# Mutating a nanobody against a DUF1330 protein

The target was the DUF1330 domain-containing protein from a Gemmatimonadota bacterium: MAVYKMIRIRVHDRDRCATYTRAASAALARHGGELLYQNERDAATRILVVRFPDAASSWAHQGDPEVQQALSTARGSFTRDIVALEGGP

The starting nanobody, numbered sequentially along its chain, was: EVQLVESGGGLVQAGGSLRLFCAASGFTNMGSKAAWLRQAPGKRREWVALIFRPYVDAYADSVKDRFTISRDNAKNTVSLQMNSLKPEDTAIYFCAREAGEYVQLWGQGTQVTVSS

Backbone model:
């Protein structure tokens, strides 16, 4: 059952946030994730939609060591608002 | 038990319009985040539109400028206005809404069929 993550990122420090977003994006391929949409609504707001083939893949991406390291390094540079949706009936 | 119910689907000619609605079947204080997805026969489910609170929304490229997602806070409903419909928009359309931290609700879907 596919999982869709809808993500809003509020950017406080562009350079540190960019480092995180590169690591998280690179990790998508490792875990079967597909980027379906991205847009910068303004200088501080980014919207992304990603799809994973199942919940396990989504959790593996979230727990990816490179993603976690980048998240720790980027602490304070952005906030995320995430809704994860299963693929439905 | 709370369920989402989609309505407004049906058969329409290409170039026509439909408006889909998504309502909770019981009283609940739903979150501000919602999405529409669709699935055509034999195809993978695809994202169509999302709303993050009243000020932030996004659309798949294939429906941009033709579809509009909106929320009616007084009725606790989410809707999808679909204009300039094309045969490739034929699908079962599903509403999904946030019901709590890490809890999502899905509707059973409403069929939209666009004939040429």
């Amino acid at each position: 059952m596919a999982v869709y993550k809808m993500i809003r990122i509020r950017v406080h420090d562009r350079d540190r946030c960019a480092t995180y977003t590169r690591a998280a994006s690179a990790a998508l391929a490792r875990h079967g994730g597909e980027l379906l949409y991205q847009n910068e609504r303004d200088a501080a707001t980014r919207i992304l939609v990603v799809r994973f083939p199942d919940a396990a893949s989504s959790w593996a991406h979230q727990g990816d060591p490179e993603v976690q390291q980048a998240l720790s390094t980027a602490r304070g540079s952005f906030t995320r608002d995430i809704v994860a949706l299963e693929g439905g009936p | 038990e709370v369920q989402l119910v989609e309505s407004g689907g049906g058969l329409v000619q290409a170039g026509g319009s439909l408006r889909l609605f998504c309502a909770a079947s019981g009283f609940t204080n739903m979150g501000s985040k919602a999405a529409w997805l669709r699935q055509a026969p034999g195809k993978r489910r695809e994202w169509v539109a999302l709303i993050f609170r009243p000020y932030v929304d996004a659309y798949a490229d294939s429906v941009k400028d033709r579809f509009t997602i909106s929320r009616d806070n007084a009725k606790n409903t989410v809707s999808l206005q679909m204009n300039s419909l094309k045969p490739e928009d034929t699908a079962i359309y599903f509403c999904a809404r946030e019901a709590g931290e890490y809890v999502q609700l899905w509707g059973q879907g409403t069929q939209v069929t666009v004939s040429s």

All structures and binding effects here were computed rather than measured, and they could be mistaken.

## Step 1: p.Arg53Asp and p.Glu101Asn

Next to the starting design, the variant with p.Arg53Asp and p.Glu101Asn was predicted to bind better. In CDR2, Arg53 had made no steady contact, whereas Asp53 formed a salt bridge with the target's Arg8. CDR3 position 101 had no stable partner either way, and the binder's Phe52 lost contact with the target's Val83. The new charge pairing plausibly explained the gain, though it was not tested alone. Both mutations were carried forward as the running best.

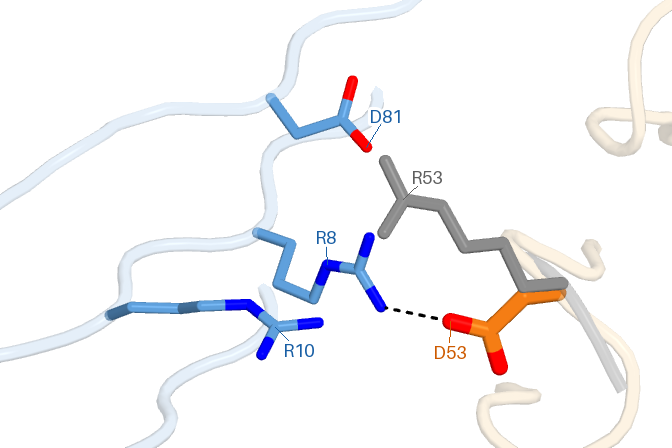
Position 53 with p.Arg53Asp, old side chain gray and new one orange, beside the target's Arg8, Arg10 and Asp81 in blue. In every panel, a dashed line is a polar contact in that particular model; the text goes by what most predictions agree on, which may be fewer bonds.

## Step 2: p.Leu50Thr, p.Phe52His and p.Asp57Thr

My read on p.Leu50Thr, p.Phe52His and p.Asp57Thr was a probable large loss in affinity. In CDR2, Leu50 had rested on the target's Met6, and Phe52 on Met6, Ile7, Arg8, Ile47 and Asp81. Asp57 had made a salt bridge and a backbone hydrogen bond with the target's Arg41. The variant could not be placed reliably, perhaps because more polar side chains suited the greasy patch around Met6 poorly.

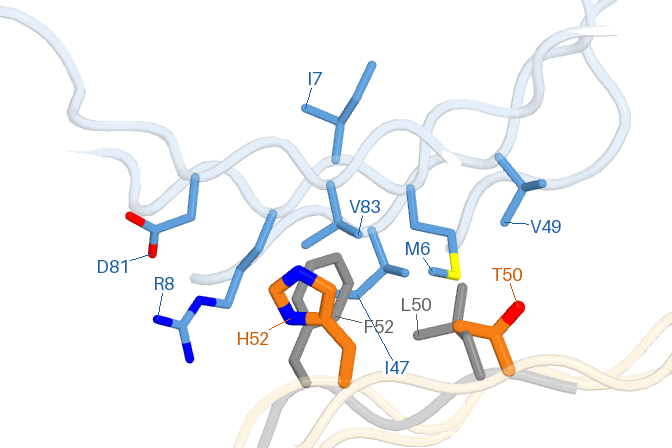
The mutations p.Phe52His and p.Leu50Thr, with target residues including Met6, Ile7, Arg8 and Ile47.

## Step 3: p.Leu50Glu and p.Phe52Leu

Once p.Leu50Glu and p.Phe52Leu were introduced, the nanobody became a far weaker binder in the prediction, with no dependable pose. Glutamate would have brought a charge against the target's Met6, and burying an unpaired charge is costly. Leucine kept position 52 hydrophobic but lacked the broad, flat ring. Either could have been responsible.

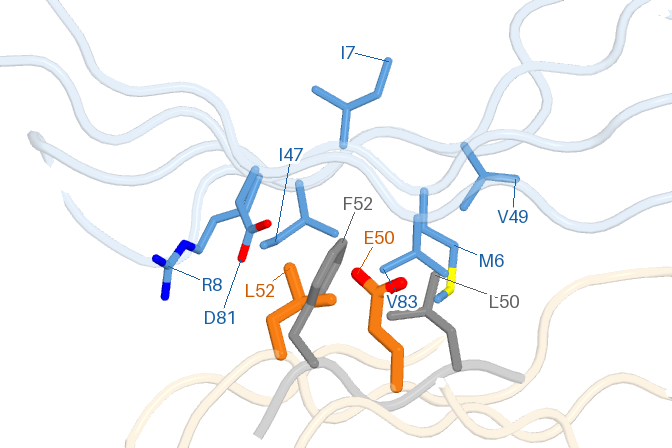
The mutations p.Phe52Leu and p.Leu50Glu, with target residues including Met6, Ile47 and Val49.

## Step 4: p.Leu50Ile, p.Asp57Thr and p.Ala58Lys

The binder bearing p.Leu50Ile, p.Asp57Thr and p.Ala58Lys was expected to stick far worse than the running best, and its placement was uncertain. Isoleucine preserved the hydrophobic character at 50, while threonine removed the charge that had paired with the target's Arg41. Little Ala58 in CDR2 had sat against the target's Tyr37, where a long, charged lysine may not have fitted.

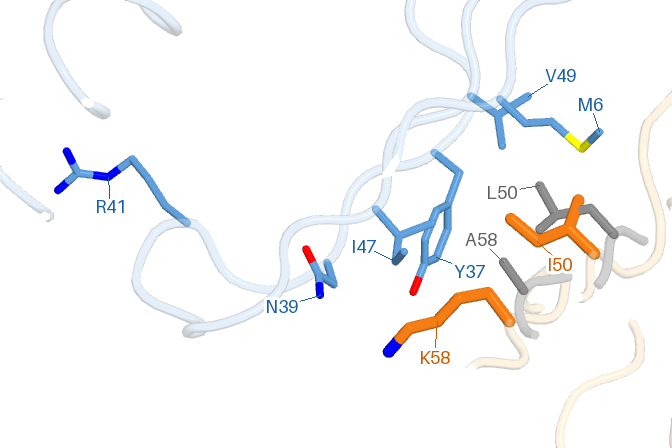
The mutations p.Ala58Lys and p.Leu50Ile, with the target's Met6, Tyr37 and Arg41.

## Step 5: p.Lys33Ser, p.Ala58Phe and p.Gln104Leu

Next to the running best, the variant with p.Lys33Ser, p.Ala58Phe and p.Gln104Leu was predicted to bind far worse. Lys33 in CDR1 had formed a salt bridge with the target's Asp81 and leaned on Val83. Gln104 in CDR3 had touched the target's Leu85 and hydrogen-bonded to the Glu86 backbone. No trustworthy pose emerged, so the cause stayed open, although a bulky ring at 58 could have crowded the target's Tyr37.

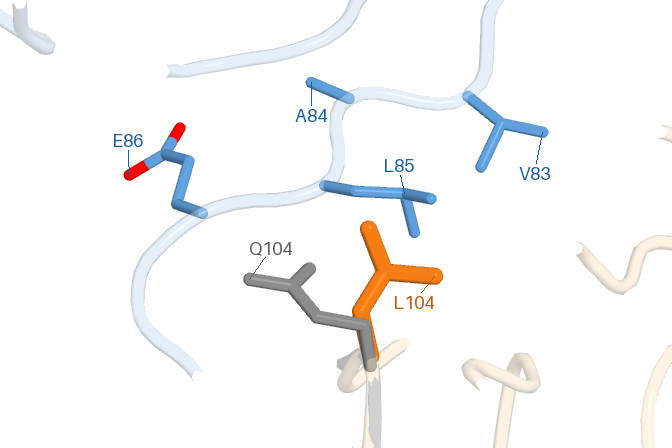
The mutation p.Gln104Leu, laid onto the earlier design's pose, beside the target's Val83, Ala84, Leu85 and Glu86.

## Step 6: p.Leu50Ile and p.Ala58Met

I read p.Leu50Ile with p.Ala58Met as a likely steep drop in affinity. The model found no convincing arrangement to replace the old contacts with the target's Met6 and Tyr37. Lysine, phenylalanine and now methionine at 58 had all accompanied large predicted losses. Their chemistry differed but all were bigger than alanine, suggesting limited room, though each had come with other mutations.

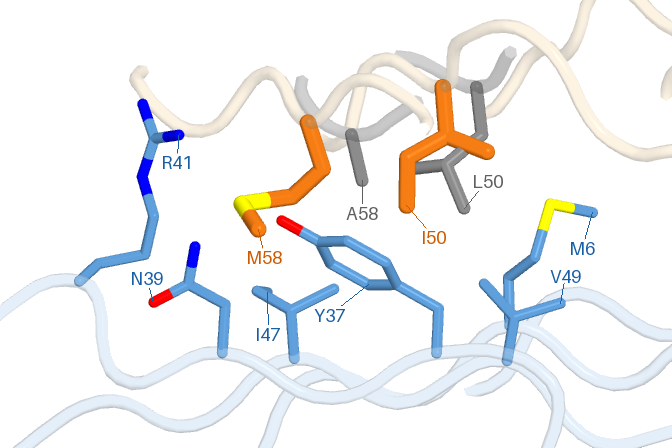
The mutations p.Ala58Met and p.Leu50Ile, with the target's Met6, Tyr37 and Val49.

## Step 7: p.Ala35Asp, p.Leu50Phe and p.Val56Leu

With p.Ala35Asp, p.Leu50Phe and p.Val56Leu in place, the nanobody was modelled as a much weaker binder, without a reliable pose. Ala35 in CDR1 and Leu50 had both touched the target's Met6, and Val56 in CDR2 had touched Ile47. Adding a charge and extra bulk around the same methionine may have spoiled a close hydrophobic fit.

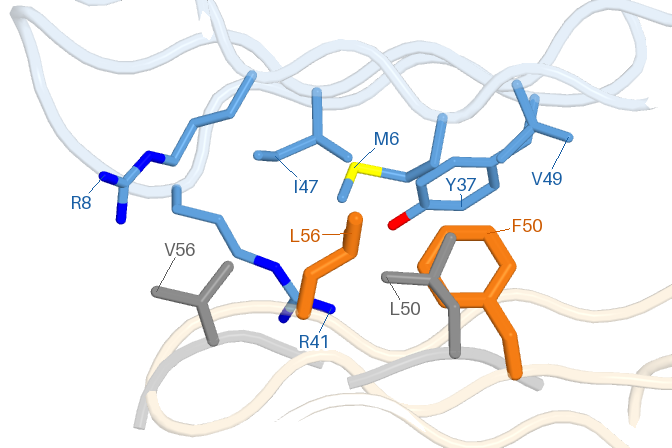
The mutations p.Val56Leu and p.Leu50Phe, with the target's Met6, Ile47 and Val49.

## Step 8: p.Phe52Tyr and p.Tyr59Phe

The binder carrying p.Phe52Tyr and p.Tyr59Phe was predicted to stick less well than the running best. Tyr52 kept the target's Met6 and Arg8 and reached Val83, but gave up Ile7, Ile47 and Asp81. The binder's Asp53 and Asp57 also lost their bonds to the target's Arg8 and Arg41. CDR2 position 59 only grazed the target's Tyr37 before and after, so the added hydroxyl at 52 seemed the likelier disturbance.

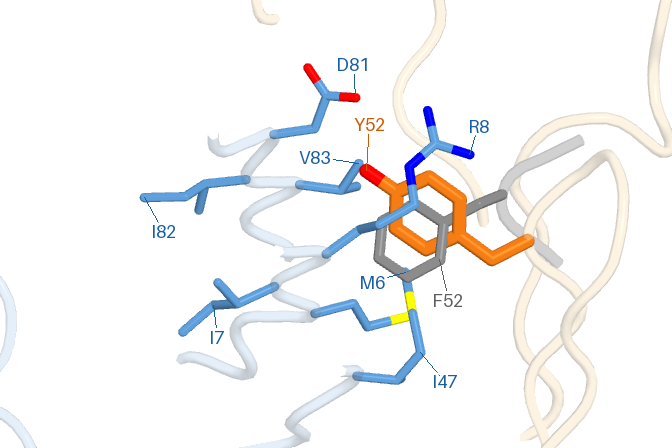
The mutation p.Phe52Tyr, with target residues including Met6, Ile7, Arg8 and Val83.

## Step 9: p.Phe52His, p.Asp57Arg and p.Ala96Gly

Compared with the running best, the variant with p.Phe52His, p.Asp57Arg and p.Ala96Gly bound far worse in the prediction and could not be positioned with confidence. Histidine again made the ring at 52 smaller and more polar. Arginine at 57 risked repelling the target's Arg41, and glycine removed the CDR3 methyl group that had touched the target's Leu85. These effects could not be separated.

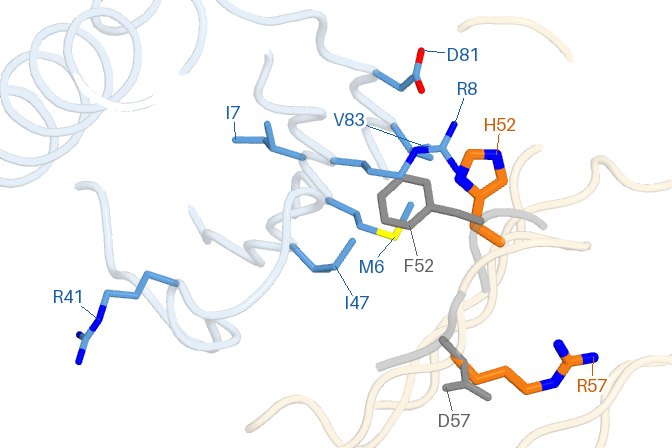
The mutations p.Phe52His and p.Asp57Arg, with the target's Met6, Arg8 and Arg41.

## Step 10: p.Phe52Trp, p.Val56Ile and p.Ala96Asp

My reading of p.Phe52Trp, p.Val56Ile and p.Ala96Asp was that affinity probably fell sharply. No credible pose was found. The mutations at 52 and 56 enlarged side chains that had both touched the target's Ile47, possibly overfilling that space. Aspartate at 96 would have set a charge beside the target's nonpolar Leu85.

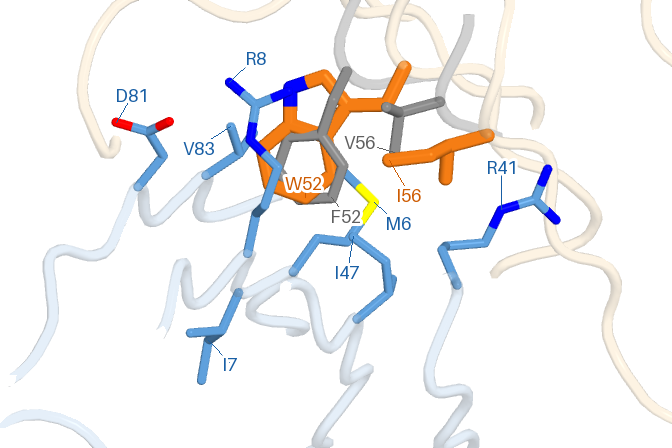
The mutations p.Phe52Trp and p.Val56Ile, with the target's Met6, Arg8 and Ile47.

## Step 11: p.Leu50Ile and p.Asp57Gly

Once p.Leu50Ile and p.Asp57Gly were introduced, the nanobody became a tighter binder by prediction. Ile50 lay against the target's Met6 as leucine had, and the framework's Trp47 gained contact with the target's Leu36. Gly57 gave up both bonds to the target's Arg41, so these were evidently dispensable. The contacts did not clearly explain the gain; glycine may have let CDR2 settle differently.

Isoleucine's success here also pointed to its companion mutations, particularly those at 58, as the trouble in steps 4 and 6. Both mutations joined the running best.

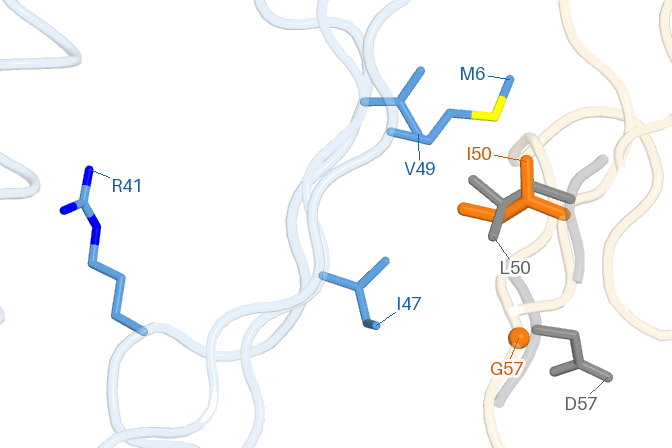
The mutations p.Leu50Ile and p.Asp57Gly, with the target's Met6, Arg41, Ile47 and Val49.

## Step 12: p.Lys33Asn, p.Ala99Arg and p.Gln104Val

The binder bearing p.Lys33Asn, p.Ala99Arg and p.Gln104Val was predicted to stick far better than the running best. Asn33 kept the target's Val83 but lost the salt bridge to Asp81. Val104 offered the target's Leu85 a compact, nonpolar partner in place of glutamine. CDR3 position 99 made no lasting contact before or after.

Elsewhere, the binder's Ile50 reached Val49, its Glu98 met Val83, and its Asp53 gained a backbone hydrogen bond with Arg8. The framework's Arg44 no longer lay near the target's like-charged Arg51, while Ala35 lost the target's Met6 and Trp47 lost Leu36. This suggested a subtle reseating that could not be credited to one mutation. All three were carried forward.

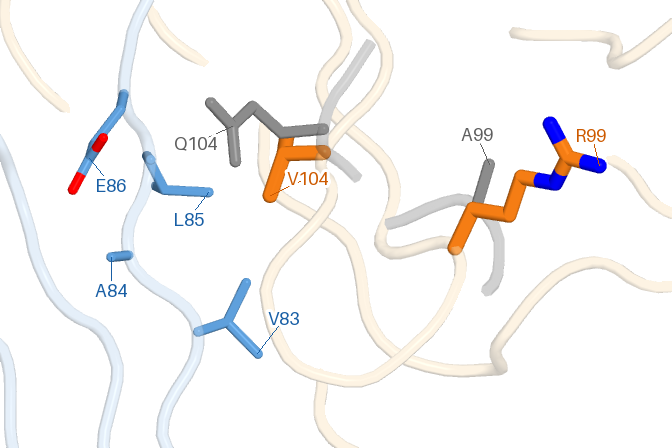
The mutations p.Gln104Val and p.Ala99Arg, with the target's Val83, Ala84, Leu85 and Glu86.

## Step 13: p.Glu98Phe and p.Gly100Trp

Beside the running best, the variant with p.Glu98Phe and p.Gly100Trp was expected to bind far worse, and it had no reliable pose. In CDR3, Glu98 had rested on the target's Val83, while Gly100 had no steady partner. Two large aromatic side chains might have reshaped the loop or obstructed its approach.

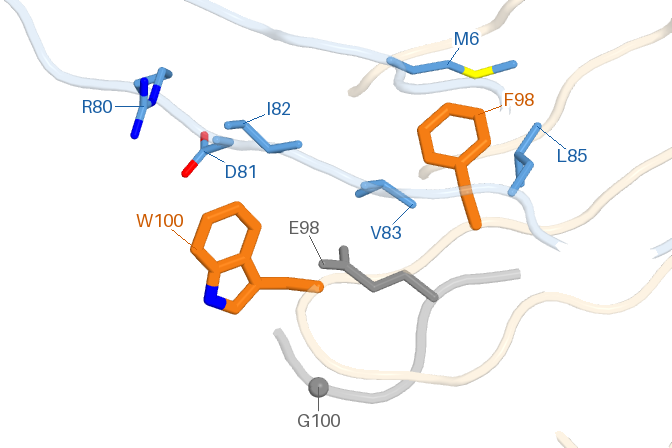
The mutations p.Glu98Phe and p.Gly100Trp, with target residues including Asp81, Val83 and Leu85.

## Step 14: p.Val56Ile and p.Glu98Phe

I took p.Val56Ile with p.Glu98Phe as a probable major loss in affinity. Val56 had by now no steady contact, and Ile56 merely brushed the target's Arg41. Phe98 touched the target's Leu85 as well as Val83. However, the binder's Ile50 lost Val49, its Trp106 lost packing against Glu86, and its Arg44 again approached the target's Arg51. The ring may have gained local contact at the expense of the wider fit.

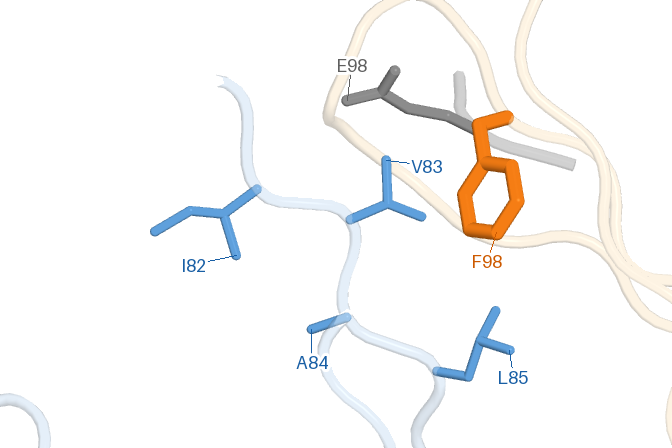
The mutation p.Glu98Phe, with the target's Ile82, Val83, Ala84 and Leu85.

## Step 15: p.Ile50Leu, p.Phe52Trp and p.Tyr55Gly

After p.Ile50Leu, p.Phe52Trp and p.Tyr55Gly were introduced, the nanobody was computed to be a far weaker binder. Leu50 kept the target's Met6 but lost Val49. Trp52 retained phenylalanine's partners and added the target's Asp81 and Val83, while CDR2 position 55 had no stable contact either way. These differences hardly explained so large a drop; strain from the bigger ring or a looser loop were possibilities.

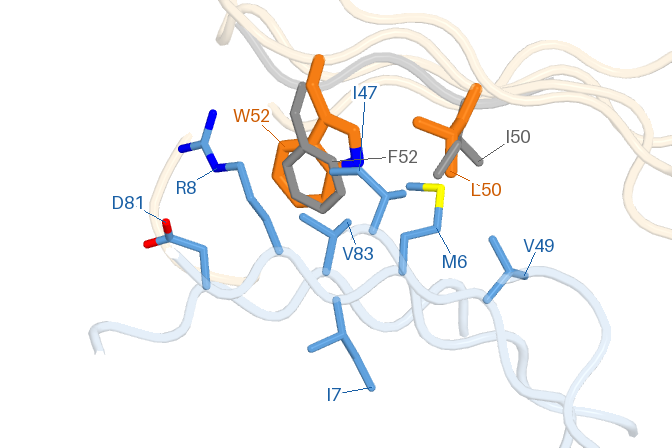
The mutations p.Phe52Trp and p.Ile50Leu, with the target's Met6, Val49, Asp81 and Val83.

## Step 16: p.Gly57Thr, p.Glu98Phe and p.Gly100Trp

The binder with p.Gly57Thr, p.Glu98Phe and p.Gly100Trp was modelled as sticking much worse than the running best. Thr57, like glycine, made no steady contact, and Phe98 stayed on the target's Val83. Trp100 now spread over the target's Met6, Ile7, Arg8, Asp81 and Ile82. Meanwhile the binder's Asn33 lost Val83, Phe52 lost Ile7, and Trp106 lost packing against Glu86. New contacts seemed to have displaced established ones.

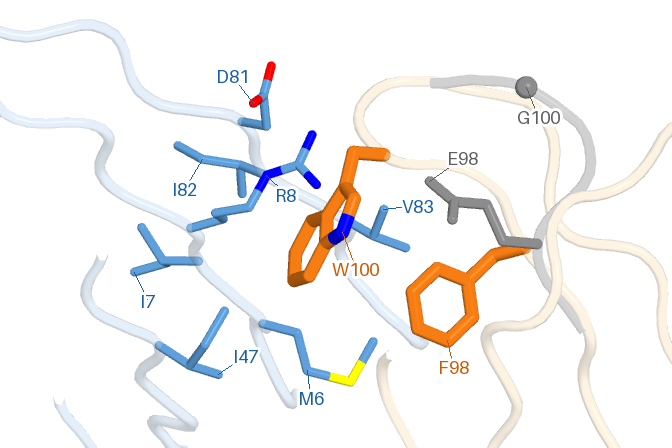
The mutations p.Gly100Trp and p.Glu98Phe, with the old binder laid onto the new pose, beside the target's Met6, Arg8, Asp81 and Val83.

## Step 17: p.Gly57Thr and p.Gly100Trp

Next to the running best, the variant with p.Gly57Thr and p.Gly100Trp was predicted to bind about equally well. Neither position held a steady contact before or after, though the binder's Arg44 moved near the target's Arg51. This variant differed from that of step 16 only in keeping Glu98, which singled out p.Glu98Phe as the damaging mutation there, consistent with steps 13 and 14. The running best stayed unchanged.

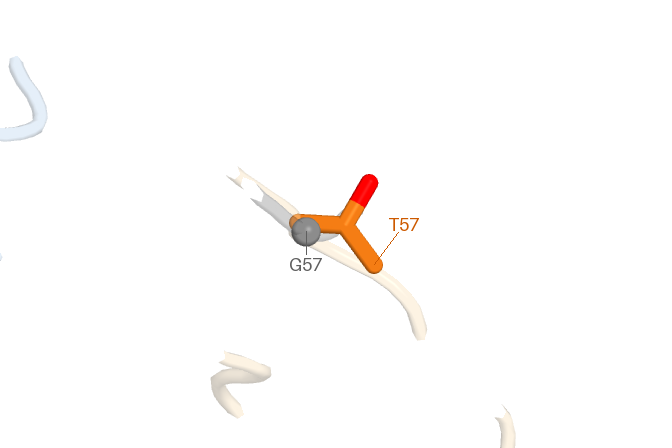
The mutation p.Gly57Thr, with no target residue close enough to be drawn.

## The overall best design

The best design came from step 12 and carried p.Lys33Asn, p.Leu50Ile, p.Arg53Asp, p.Asp57Gly, p.Ala99Arg, p.Glu101Asn and p.Gln104Val. It was predicted to bind far better than the start, with a confidently modelled interface.

Its sequence was: EVQLVESGGGLVQAGGSLRLFCAASGFTNMGSNAAWLRQAPGKRREWVAIIFDPYVGAYADSVKDRFTISRDNAKNTVSLQMNSLKPEDTAIYFCARERGNYVVLWGQGTQVTVSS

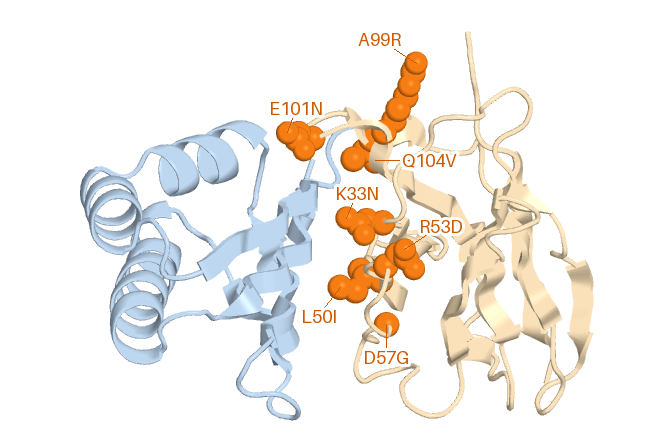
The whole final complex, with the target pale blue, the binder pale orange and side chains that differ from the start as orange spheres.

## What the predictions favored

The predictions favored close hydrophobic packing on the target's strands: the binder's Ile50 on Met6 and Val49, Phe52 on Met6, Ile7, Arg8 and Ile47, and a small Ala58 against Tyr37. They also favored an acidic residue at 53 near the target's Arg8. The binder's Asn33 and Glu98 covered Val83, while compact, nonpolar Ala35 and Val104 met Leu85.

The unmutated framework supplied much of the rest. Its Leu37 and Arg45 met the target's Tyr4, and Trp47 lay on Tyr4, Tyr37 and Val49. Trp106, helped by Phe94 and Arg45, held the target's loop from Leu85 to Pro89.

Phenylalanine at 98 was the clearest thing to avoid. Also disfavored, though only tested in combination, were any replacement tried for Phe52, larger residues at 58, polar or aromatic residues at 50, and aspartate at 35 or 96. Salt bridges to the target's Arg41 and Asp81 were dispensable, and extra contacts from bulky rings brought no predicted benefit.